# Antibody Fv replacements against a Chloroflexota thioredoxin family protein

The target is a thioredoxin family protein from Chloroflexota, possibly one domain of it.

Target sequence: MLTIKVLGTGCANCTRLEERVRKIVNDRGLQAEIEKVTDYGQMMRWNILRTPGLVVDDVLVVSGRMPSEDEITNWLAK

Starting Fv, numbered sequentially along each chain: VH: EVQLVQSGAELKKPGESLKISCKASGYSFTDYDIVWVRQMPGEGLEWMGSIDPEDSKTRYSLSFEGRVTFSVDKSTTTAYLQWSSLKVSDSAIYYCARLEELPLLSFVLDPWGQGTLVTVSS VL: DIVMTQSPSSLSASVGDRVTITCRASQSIYILLNWYQQKPGKAPKVLIYAADKLQSGIPSRFSGSGSGSHFTLTISSLQPEDFATYYCQESYSPPSFTFGQGTKVEIK

A model of the two together, with the target as the first chain:
């Protein structure tokens, strides 16, 4: 079971990333737990400088940009 | 150059409608929220709300919800602020600004439009 | 809502003076505090972000400090072009913001 965290401060790109992740998880039938993290203190544990951030199985895979659908799919397949 | 250019000053009467514009250039319009700020004569800055240009989702401050409407036109990269029925108390300068993300999860308003003076008098 | 309170509301100073303006938030906002400068008839411009980070193109005589709920803006040696109104602004839950009421810095 994948553990996915979307790191964001409530910004539109953070919401778009969460939606994109949920769509990919659903379309590919993946078993995943998805959490949106909006607390500043919690996000700083990942040492991110810019939102949005994506964490897959406790690894920060991207921050500070919107990843493509292909990039997300690849990270979730690992 | 990243710019926001606003429409010109307006002189209106109470009860009239108004739509003012904020034309963006020099950046990808749909990547950044547009924020509207009011400044009443001799007063400070007051956040009115924001609009996401990609999907037109809005957020309004409680003071402005139901009193104004934000909209965008992606094809002309223009944001709009409108009233259906102006009041004398709407007399102010109205700014648009781009919501930019900087390091350390910081968000600032940069750049700002030059402001649109709206005068409502009977 | 977060209430931002600046002090003083206005001050008079001479060129070369050290000027300090304070801003208090009604709750902790960590370091998520910006400072803006507005000259008469002009739009505001950002000076400081994240409490103490100088925006590109802003002179080094401007500095910020603080965290939590108490913040300061300092101008180390006031110049003629610094006579303006200064606003603090919390960015705790963007795109929602609150500005302080402003501090007008006038020539003595």
């Amino acid at each position: 079971m994948l553990t996915i965290k979307v790191l964001g401060t409530g910004c539109a790109n953070c919401t778009r990333l969460e939606e994109r992740v949920r769509k990919i998880v659903n379309d590919r039938g993946l078993q995943a737990e998805i959490e949106k993290v909006t607390d500043y203190g919690q996000m700083m544990r990942w040492n991110i400088l810019r939102t949005p951030g994506l964490v897959v199985d406790d690894v920060l895979v991207v921050s500070g940009r919107m990843p493509s659908e292909d990039e997300i799919t690849n990270w979730l397949a690992k | 150059e990243v710019q926001l250019v606003q429409s010109g000053a307006e002189l209106k009467k109470p009860g009239e409608s108004l739509k003012i514009s904020c034309k963006a250039s020099g950046y990808s319009f749909t990547d950044y929220d547009i924020v509207w700020v009011r400044q009443m004569p001799g007063e400070g800055l007051e956040w009115m709300g924001s609009i996401d240009p990609e999907d037109s989702k809005t957020r309004y401050s409680l003071s402005f919800e139901g009193r104004v409407t934000f909209s965008v036109d992606k094809s002309t990269t223009t944001a709009y602020l409108q009233w259906s029925s102006l009041k004398v108390s709407d007399s102010a300068i109205y700014y648009c600004a781009r919501l930019e993300e900087l390091p350390l999860l910081s968000f600032v308003l940069d750049p700002w439009g030059q402001g649109t003076l709206v005068t409502v008098s009977s | 809502d977060i209430v931002m309170t600046q002090s003083p509301s206005s001050l008079s100073a001479s060129v070369g003076d050290r000027v300090t303006i304070t801003c208090r938030a009604s709750q902790s906002i960590y370091i998520l505090l910006n400072w803006y400068q507005q000259k008469p008839g002009k739009a505001p411009k950002v000076l400081i972000y994240a409490a103490d980070k100088l925006q590109s193109g802003i002179p080094s005589r401007f500095s910020g400090s603080g965290s939590g709920s108490h913040f300061t803006l300092t101008i180390s040696s006031l110049q003629p072009e610094d006579f303006a109104t200064y606003y603090c602004q919390e960015s705790y839950s963007p795109p929602s913001f609150t500005f302080g009421q402003g501090t007008k810095v006038e020539i003595k």

All structures and binding outcomes here are computed predictions, not measurements.

## VH CDR2 and the loops near target Tyr40

Step 1 puts asparagine in place of VH Glu54, which rests against Arg16 in a target helix. Predicted call: about the same, so the starting design remains the baseline. Asparagine only grazes target Thr15, Arg16 and Glu19. The salt bridge to Arg16 passes from VH Asp52 to VH Asp31, an exchange that may explain the even result.

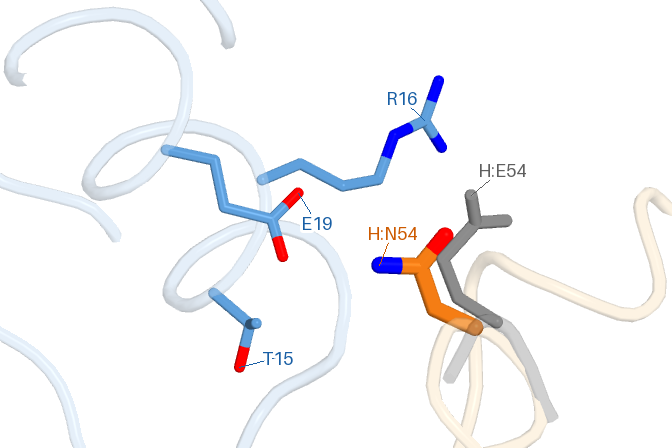
Asparagine in place of VH Glu54 near target Thr15, Arg16 and Glu19, with the old binder laid onto the new pose, the old side chain gray, the new one orange and target residues blue. In every panel, a dashed line is a polar contact in that particular model; the description keeps to bonds found in a majority of the models.

Step 2 combines histidine in place of VH Arg59, which brushes target Gly10, with leucine in place of VL Tyr30, which lies against target Tyr40. The pair is predicted to make the Fv bind worse and is dropped. No reliable pose emerges, so there are no new contacts to read and neither replacement can be singled out.

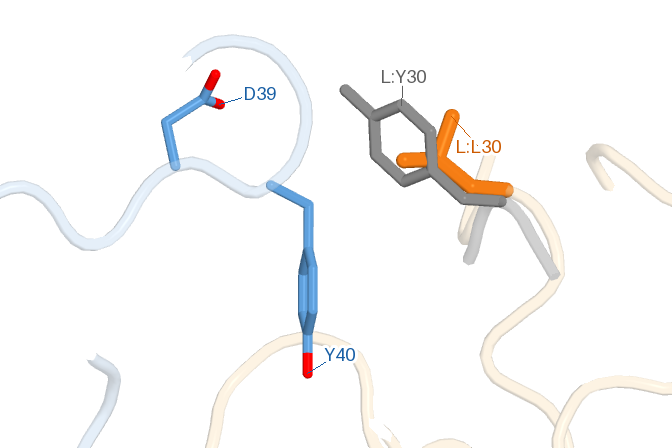
Leucine in place of VL Tyr30, with target Asp39 and Tyr40.

Step 3 puts tyrosine in place of both VH Leu102, lightly touching target Leu49 and Arg50, and VL Leu32, which leans on target Tyr40. With these replacements, predicted affinity slips, and the baseline stands. The pose is again uncertain. The larger rings might crowd the interface, but no contacts are available to confirm it.

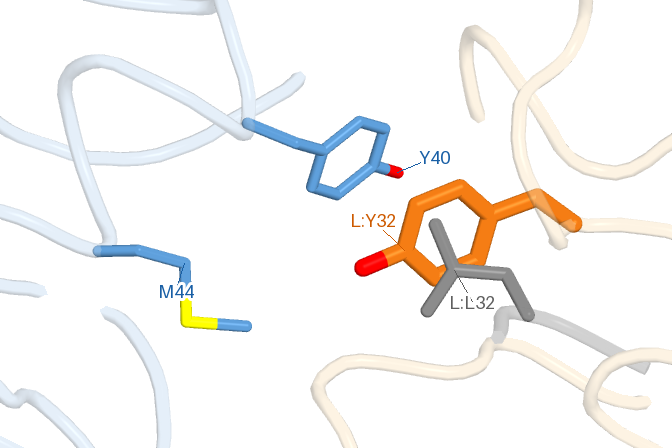
Tyrosine in place of VL Leu32, with target Tyr40 and Met44.

## The target stretch from Thr9 to Glu19

Step 4 puts arginine in place of VH Asp55, a CDR2 residue that just reaches target Arg16. This variant's modelled grip is tighter than before, and it becomes the baseline. Arginine lies along target Thr15, Arg16 and Glu19 and forms a salt bridge with Glu19, though its charge also sits near that of Arg16. VH Asp31 takes over the Arg16 bridge from VH Asp52, and the VH Thr30 backbone hydrogen-bonds to Arg16. A long, positive side chain probably suits this spot because it can reach the helix's acidic residue.

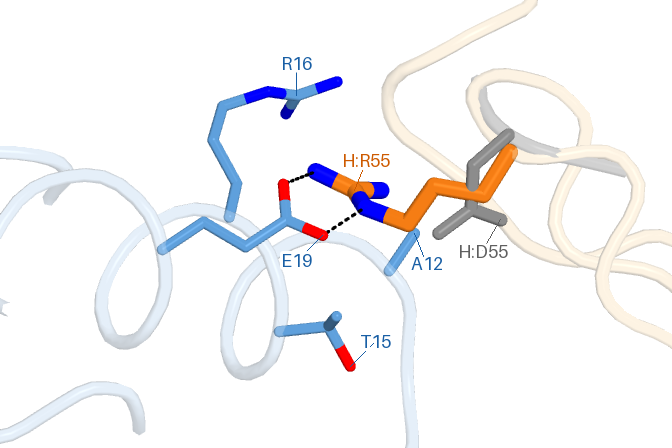
Arginine in place of VH Asp55, with target Ala12, Thr15, Arg16 and Glu19 and the old binder laid onto the new pose.

Step 5 puts isoleucine in place of VL Pro94, which sits against Thr9 in a target loop. Predicted call: worse, and proline stays. Isoleucine still touches Thr9, but VH Asp33 loses its contact with target Cys11 and its hydrogen bond to the Ala12 backbone. Proline's rigid ring may shape VL CDR3 in a way that helps seat the neighbouring loops.

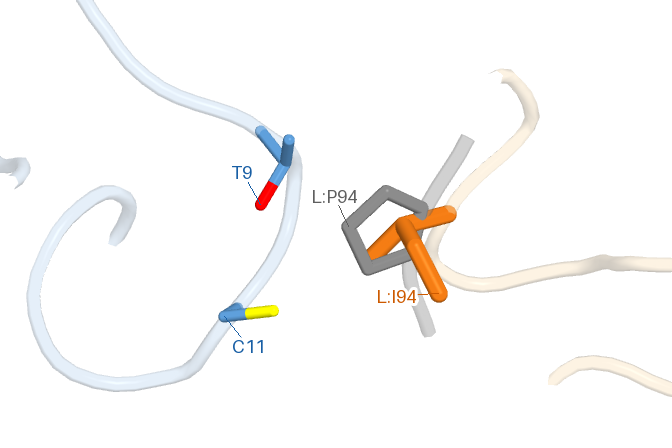
Isoleucine in place of VL Pro94, with target Thr9 and Cys11.

Step 6 puts tyrosine in place of VH Asp33, the CDR1 residue touching target Cys11 and hydrogen-bonding to the Ala12 backbone. The replacement is predicted to make the Fv bind better and is carried forward. Tyrosine covers target Gly10, Cys11 and Ala12 and hydrogen-bonds to Thr15. VH Glu54 gains a salt bridge with target Arg16, and VH Leu99 meets Gly10. These small target residues likely leave room for a broad ring, whose hydroxyl can still find a polar partner.

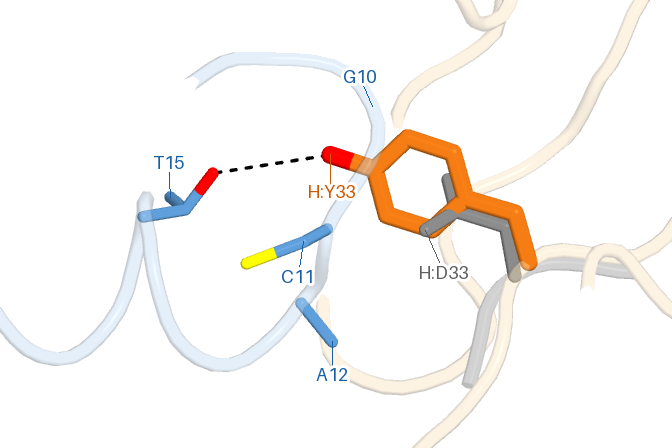
Tyrosine in place of VH Asp33, with target Gly10, Cys11, Ala12 and Thr15.

Step 7 puts valine in place of VL Leu32, the CDR1 neighbour of target Tyr40. With valine here, computed affinity slips, so leucine is retained. Valine still meets Tyr40, and VL Tyr92 gains contact with it while losing a hydrogen bond to target Asp39. VH Tyr33 loses target Ala12, and VH Phe107 loses Cys11. The shorter side chain may let the Fv settle differently, at a cost to those contacts.

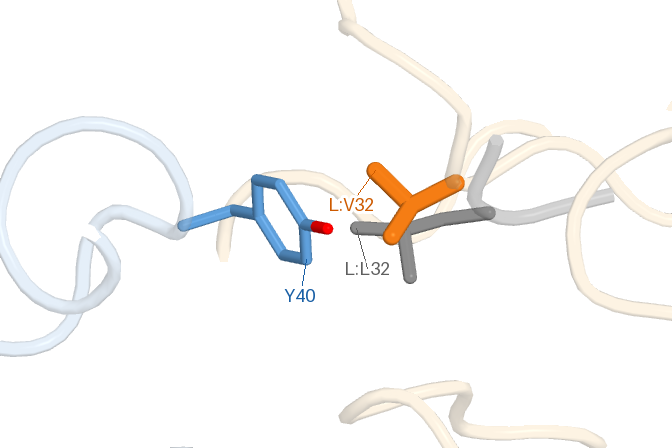
Valine in place of VL Leu32, with target Tyr40.

Step 8 combines glutamine in place of VH Leu99, which rests on target Gly10, with glutamate in place of VL Ser96, which has no lasting target contact. The predicted grip is far looser than before, and both are discarded. Neither new residue holds a contact with the target. VH Phe107 leaves Gly10, and VL Pro94 loses its backbone hydrogen bonds to target Thr9 and Gly10. Added polarity may disturb the close fit around this loop, though the two effects cannot be separated.

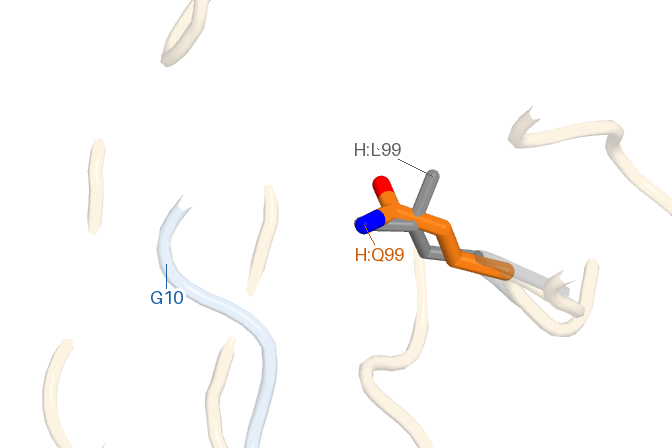
Glutamine in place of VH Leu99, with target Gly10.

Step 9 puts valine in place of VH Arg55, which now touches target Thr15 and bridges to Glu19. Predicted call: worse, so arginine stays. Valine makes no sustained contact with the target. Like the original aspartate, it is short and lacks a positive charge, which supports the idea that reaching Glu19 is what matters here.

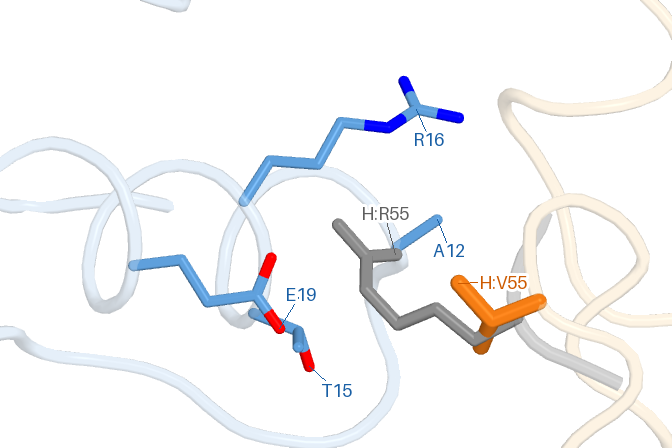
Valine in place of VH Arg55, with target Ala12, Thr15, Arg16 and Glu19.

## The CDR3 loops and their neighbours

Step 10 puts serine in place of VL Pro94, which in this baseline lies against target Thr9 and Gly10 and hydrogen-bonds to both through its backbone. Serine is expected to make the Fv bind worse and is not kept. It only skims Thr9, while VH Leu99 and Phe107 lose Gly10 and VH Tyr33 loses its bond to target Thr15. A hydrophobic and a small polar substitute both fall short, so proline's backbone constraint is the likely asset.

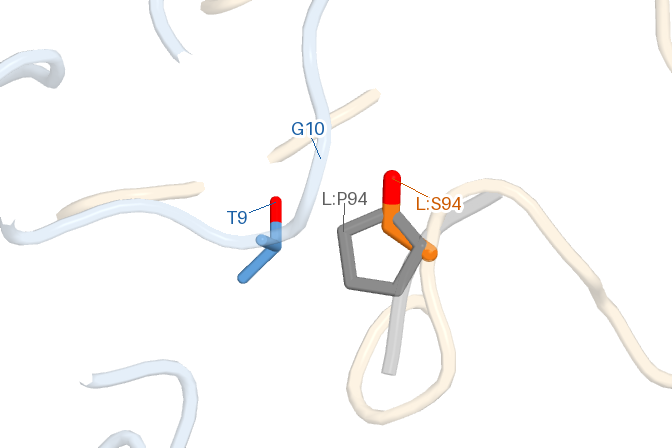
Serine in place of VL Pro94, with target Thr9 and Gly10.

Step 11 combines tyrosine in place of VH Leu104, whose backbone hydrogen-bonds to that of target Leu49, with isoleucine in place of VL Tyr92, which hydrogen-bonds to target Asp39. With both made, predicted affinity climbs, and the pair enters the baseline. VH Tyr104 keeps the backbone bond and also nestles against Leu49. VL Ile92 trades the Asp39 bond for contact with target Tyr40. Greater hydrophobic coverage is a plausible reason, but neither replacement is tested alone.

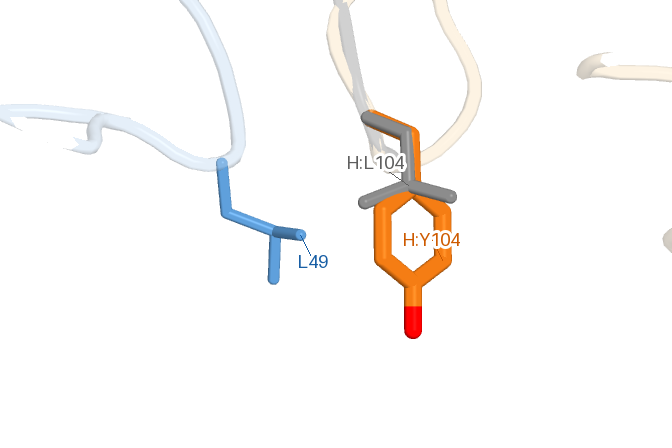
Tyrosine in place of VH Leu104, with target Leu49.

Step 12 puts valine in place of VL Pro95, which has only glancing contact with target Thr9 and Gly10. The modelled grip is far looser than before, and the baseline holds. Valine has no stable target contact, VL Pro94 loses its hydrogen bond to Thr9, and VH Leu99 and Phe107 come away from Gly10. This proline probably matters by holding the loop in a shape that positions other residues.

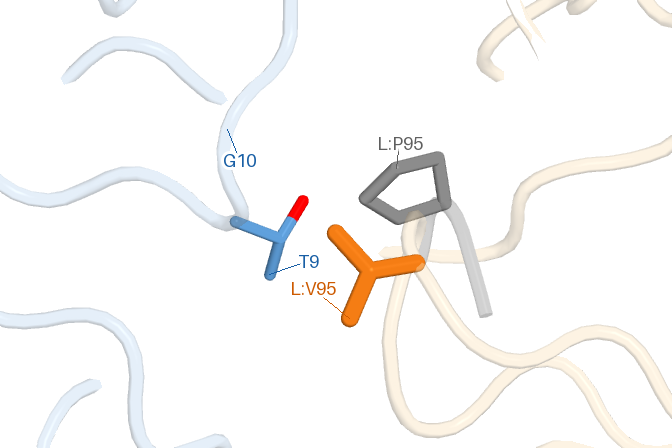
Valine in place of VL Pro95, with target Thr9 and Gly10.

Step 13 puts tyrosine in place of VH Asp52, a CDR2 residue that by now has no consistent target contact. Predicted call: far worse, so aspartate remains. The new ring touches target Ala12 and Thr15 and hydrogen-bonds to the Ala12 backbone. However, VH Tyr33 loses Ala12, VH Arg55 loses Thr15 and VH Leu99 loses Gly10. The tyrosine appears to compete for a surface its neighbours already cover.

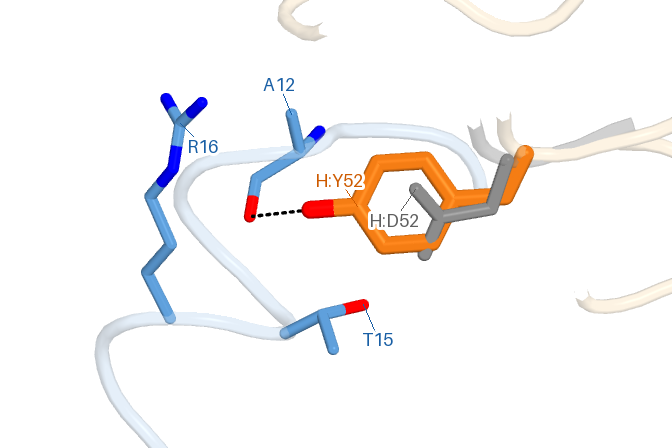
Tyrosine in place of VH Asp52, with target Ala12, Thr15 and Arg16.

Step 14 combines arginine in place of VH Leu99, against target Gly10, with lysine in place of VH Phe107, against Gly10 and Cys11. The pair is predicted to make the Fv bind far worse and is dropped. Arginine hydrogen-bonds to the Gly10 backbone, and lysine touches and hydrogen-bonds to target Thr9. Meanwhile VH Glu101 loses its hold on target Arg50, and VH Leu105 loses side-chain contact with Leu49. The new bonds probably cannot repay the cost of burying charges against an uncharged loop, although each replacement's share is unknown.

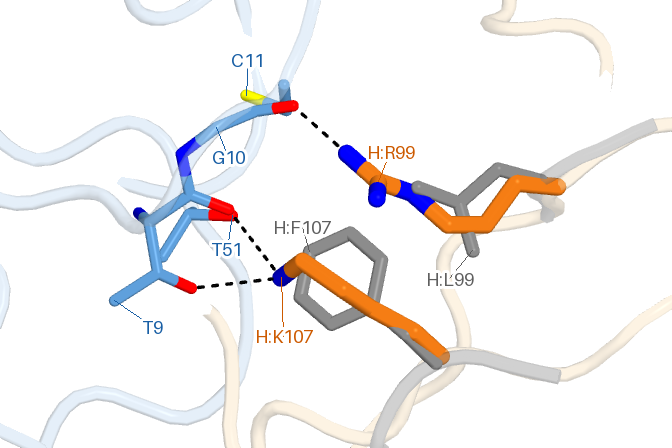
Lysine in place of VH Phe107 and arginine in place of VH Leu99, with target Thr9, Gly10, Cys11 and Thr51.

Step 15 puts lysine in place of VL Leu32, still resting against target Tyr40. With lysine here, predicted affinity slips, and leucine is kept. Lysine also touches Tyr40, so the contacts do not explain the loss. Taken with the valine result, this suggests a preference for an uncharged side chain of leucine's size.

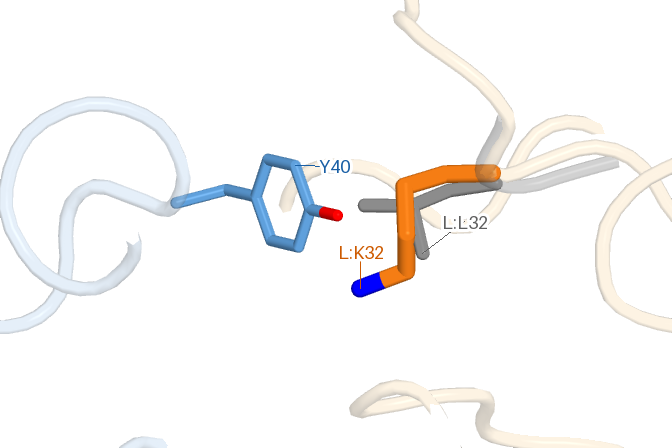
Lysine in place of VL Leu32, with target Tyr40.

Step 16 combines serine in place of VH Glu101, which touches and hydrogen-bonds to target Arg50 and Thr51, with aspartate in place of VH Pro103, which touches target Leu49. The computed grip is about as tight as before, and the baseline is unchanged. Serine keeps only faint contact with Arg50 and Thr51. Aspartate retains Leu49 and adds a salt bridge with Arg50, while VH Leu105 gains target Met44. The gains may offset the lost hydrogen bonds.

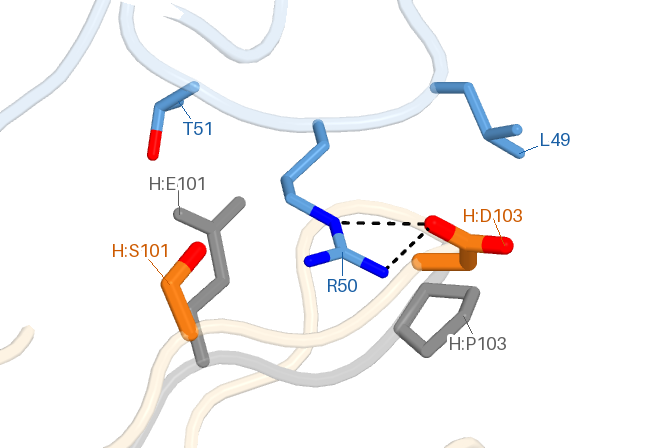
Serine in place of VH Glu101 and aspartate in place of VH Pro103, with target Leu49, Arg50 and Thr51.

Step 17 puts valine in place of VH Phe107, whose ring covers target Gly10 and Cys11. Predicted call: far worse, so phenylalanine stays. Valine fails to keep contact with the target. VH Glu101 picks up Cys11 but loses side-chain contact with target Arg50 and its bond to the Thr51 backbone, and VH Leu99 loses Gly10. Hydrophobicity alone seems insufficient, and the ring's bulk probably braces the surrounding loop.

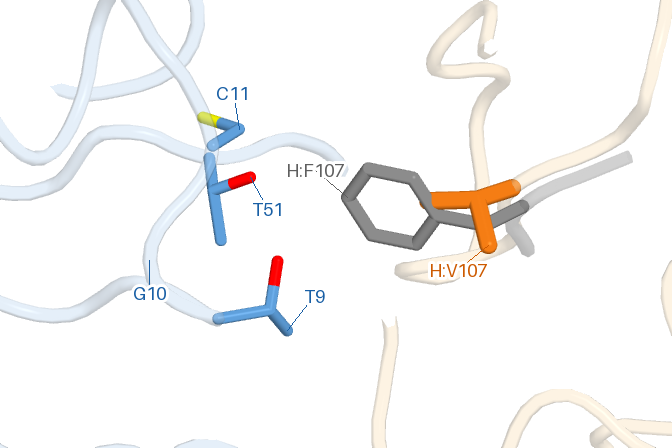
Valine in place of VH Phe107, with target Thr9, Gly10, Cys11 and Thr51.

## The assembled interface

The best design is the baseline from step 11, carrying VH Tyr33, VH Arg55, VH Tyr104 and VL Ile92. It is predicted to bind far better than the starting Fv, with moderate confidence in the modelled interface.

Final Fv: VH: EVQLVQSGAELKKPGESLKISCKASGYSFTDYYIVWVRQMPGEGLEWMGSIDPERSKTRYSLSFEGRVTFSVDKSTTTAYLQWSSLKVSDSAIYYCARLEELPYLSFVLDPWGQGTLVTVSS VL: DIVMTQSPSSLSASVGDRVTITCRASQSIYILLNWYQQKPGKAPKVLIYAADKLQSGIPSRFSGSGSGSHFTLTISSLQPEDFATYYCQESISPPSFTFGQGTKVEIK

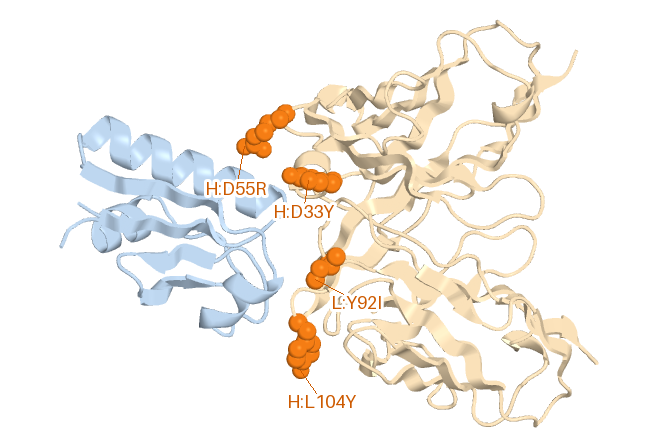
The whole final complex, with the target pale blue, the binder pale orange and side chains that differ from the start as orange spheres.

Around target Thr9 to Ala12, the predictions favor large, uncharged side chains: tyrosine at VH 33, which also bonds to Thr15, phenylalanine at VH 107 and, on evidence from paired replacements only, leucine at VH 99. Prolines at VL 94 and 95 appear to support that fit. The adjoining helix suits complementary charges, with VH Arg55 reaching target Glu19 and VH Asp31 and Glu54 meeting Arg16, although Glu54 is replaceable in the starting design.

At target Leu49 to Thr51, the favored design uses backbone hydrogen bonds from VH Tyr104 and Leu105 and an acidic residue near Arg50, either VH Glu101 or, alongside serine there, aspartate at VH 103. Target Tyr40 is enclosed by the largely hydrophobic VH Leu105 and VL Tyr30, Leu32 and Ile92.

The predictions disfavor removing either VL proline, shrinking VH Phe107 or Arg55, shortening or charging VL Leu32, adding a bulky ring at VH 52, and bringing charged or polar replacements into the cluster around target Gly10.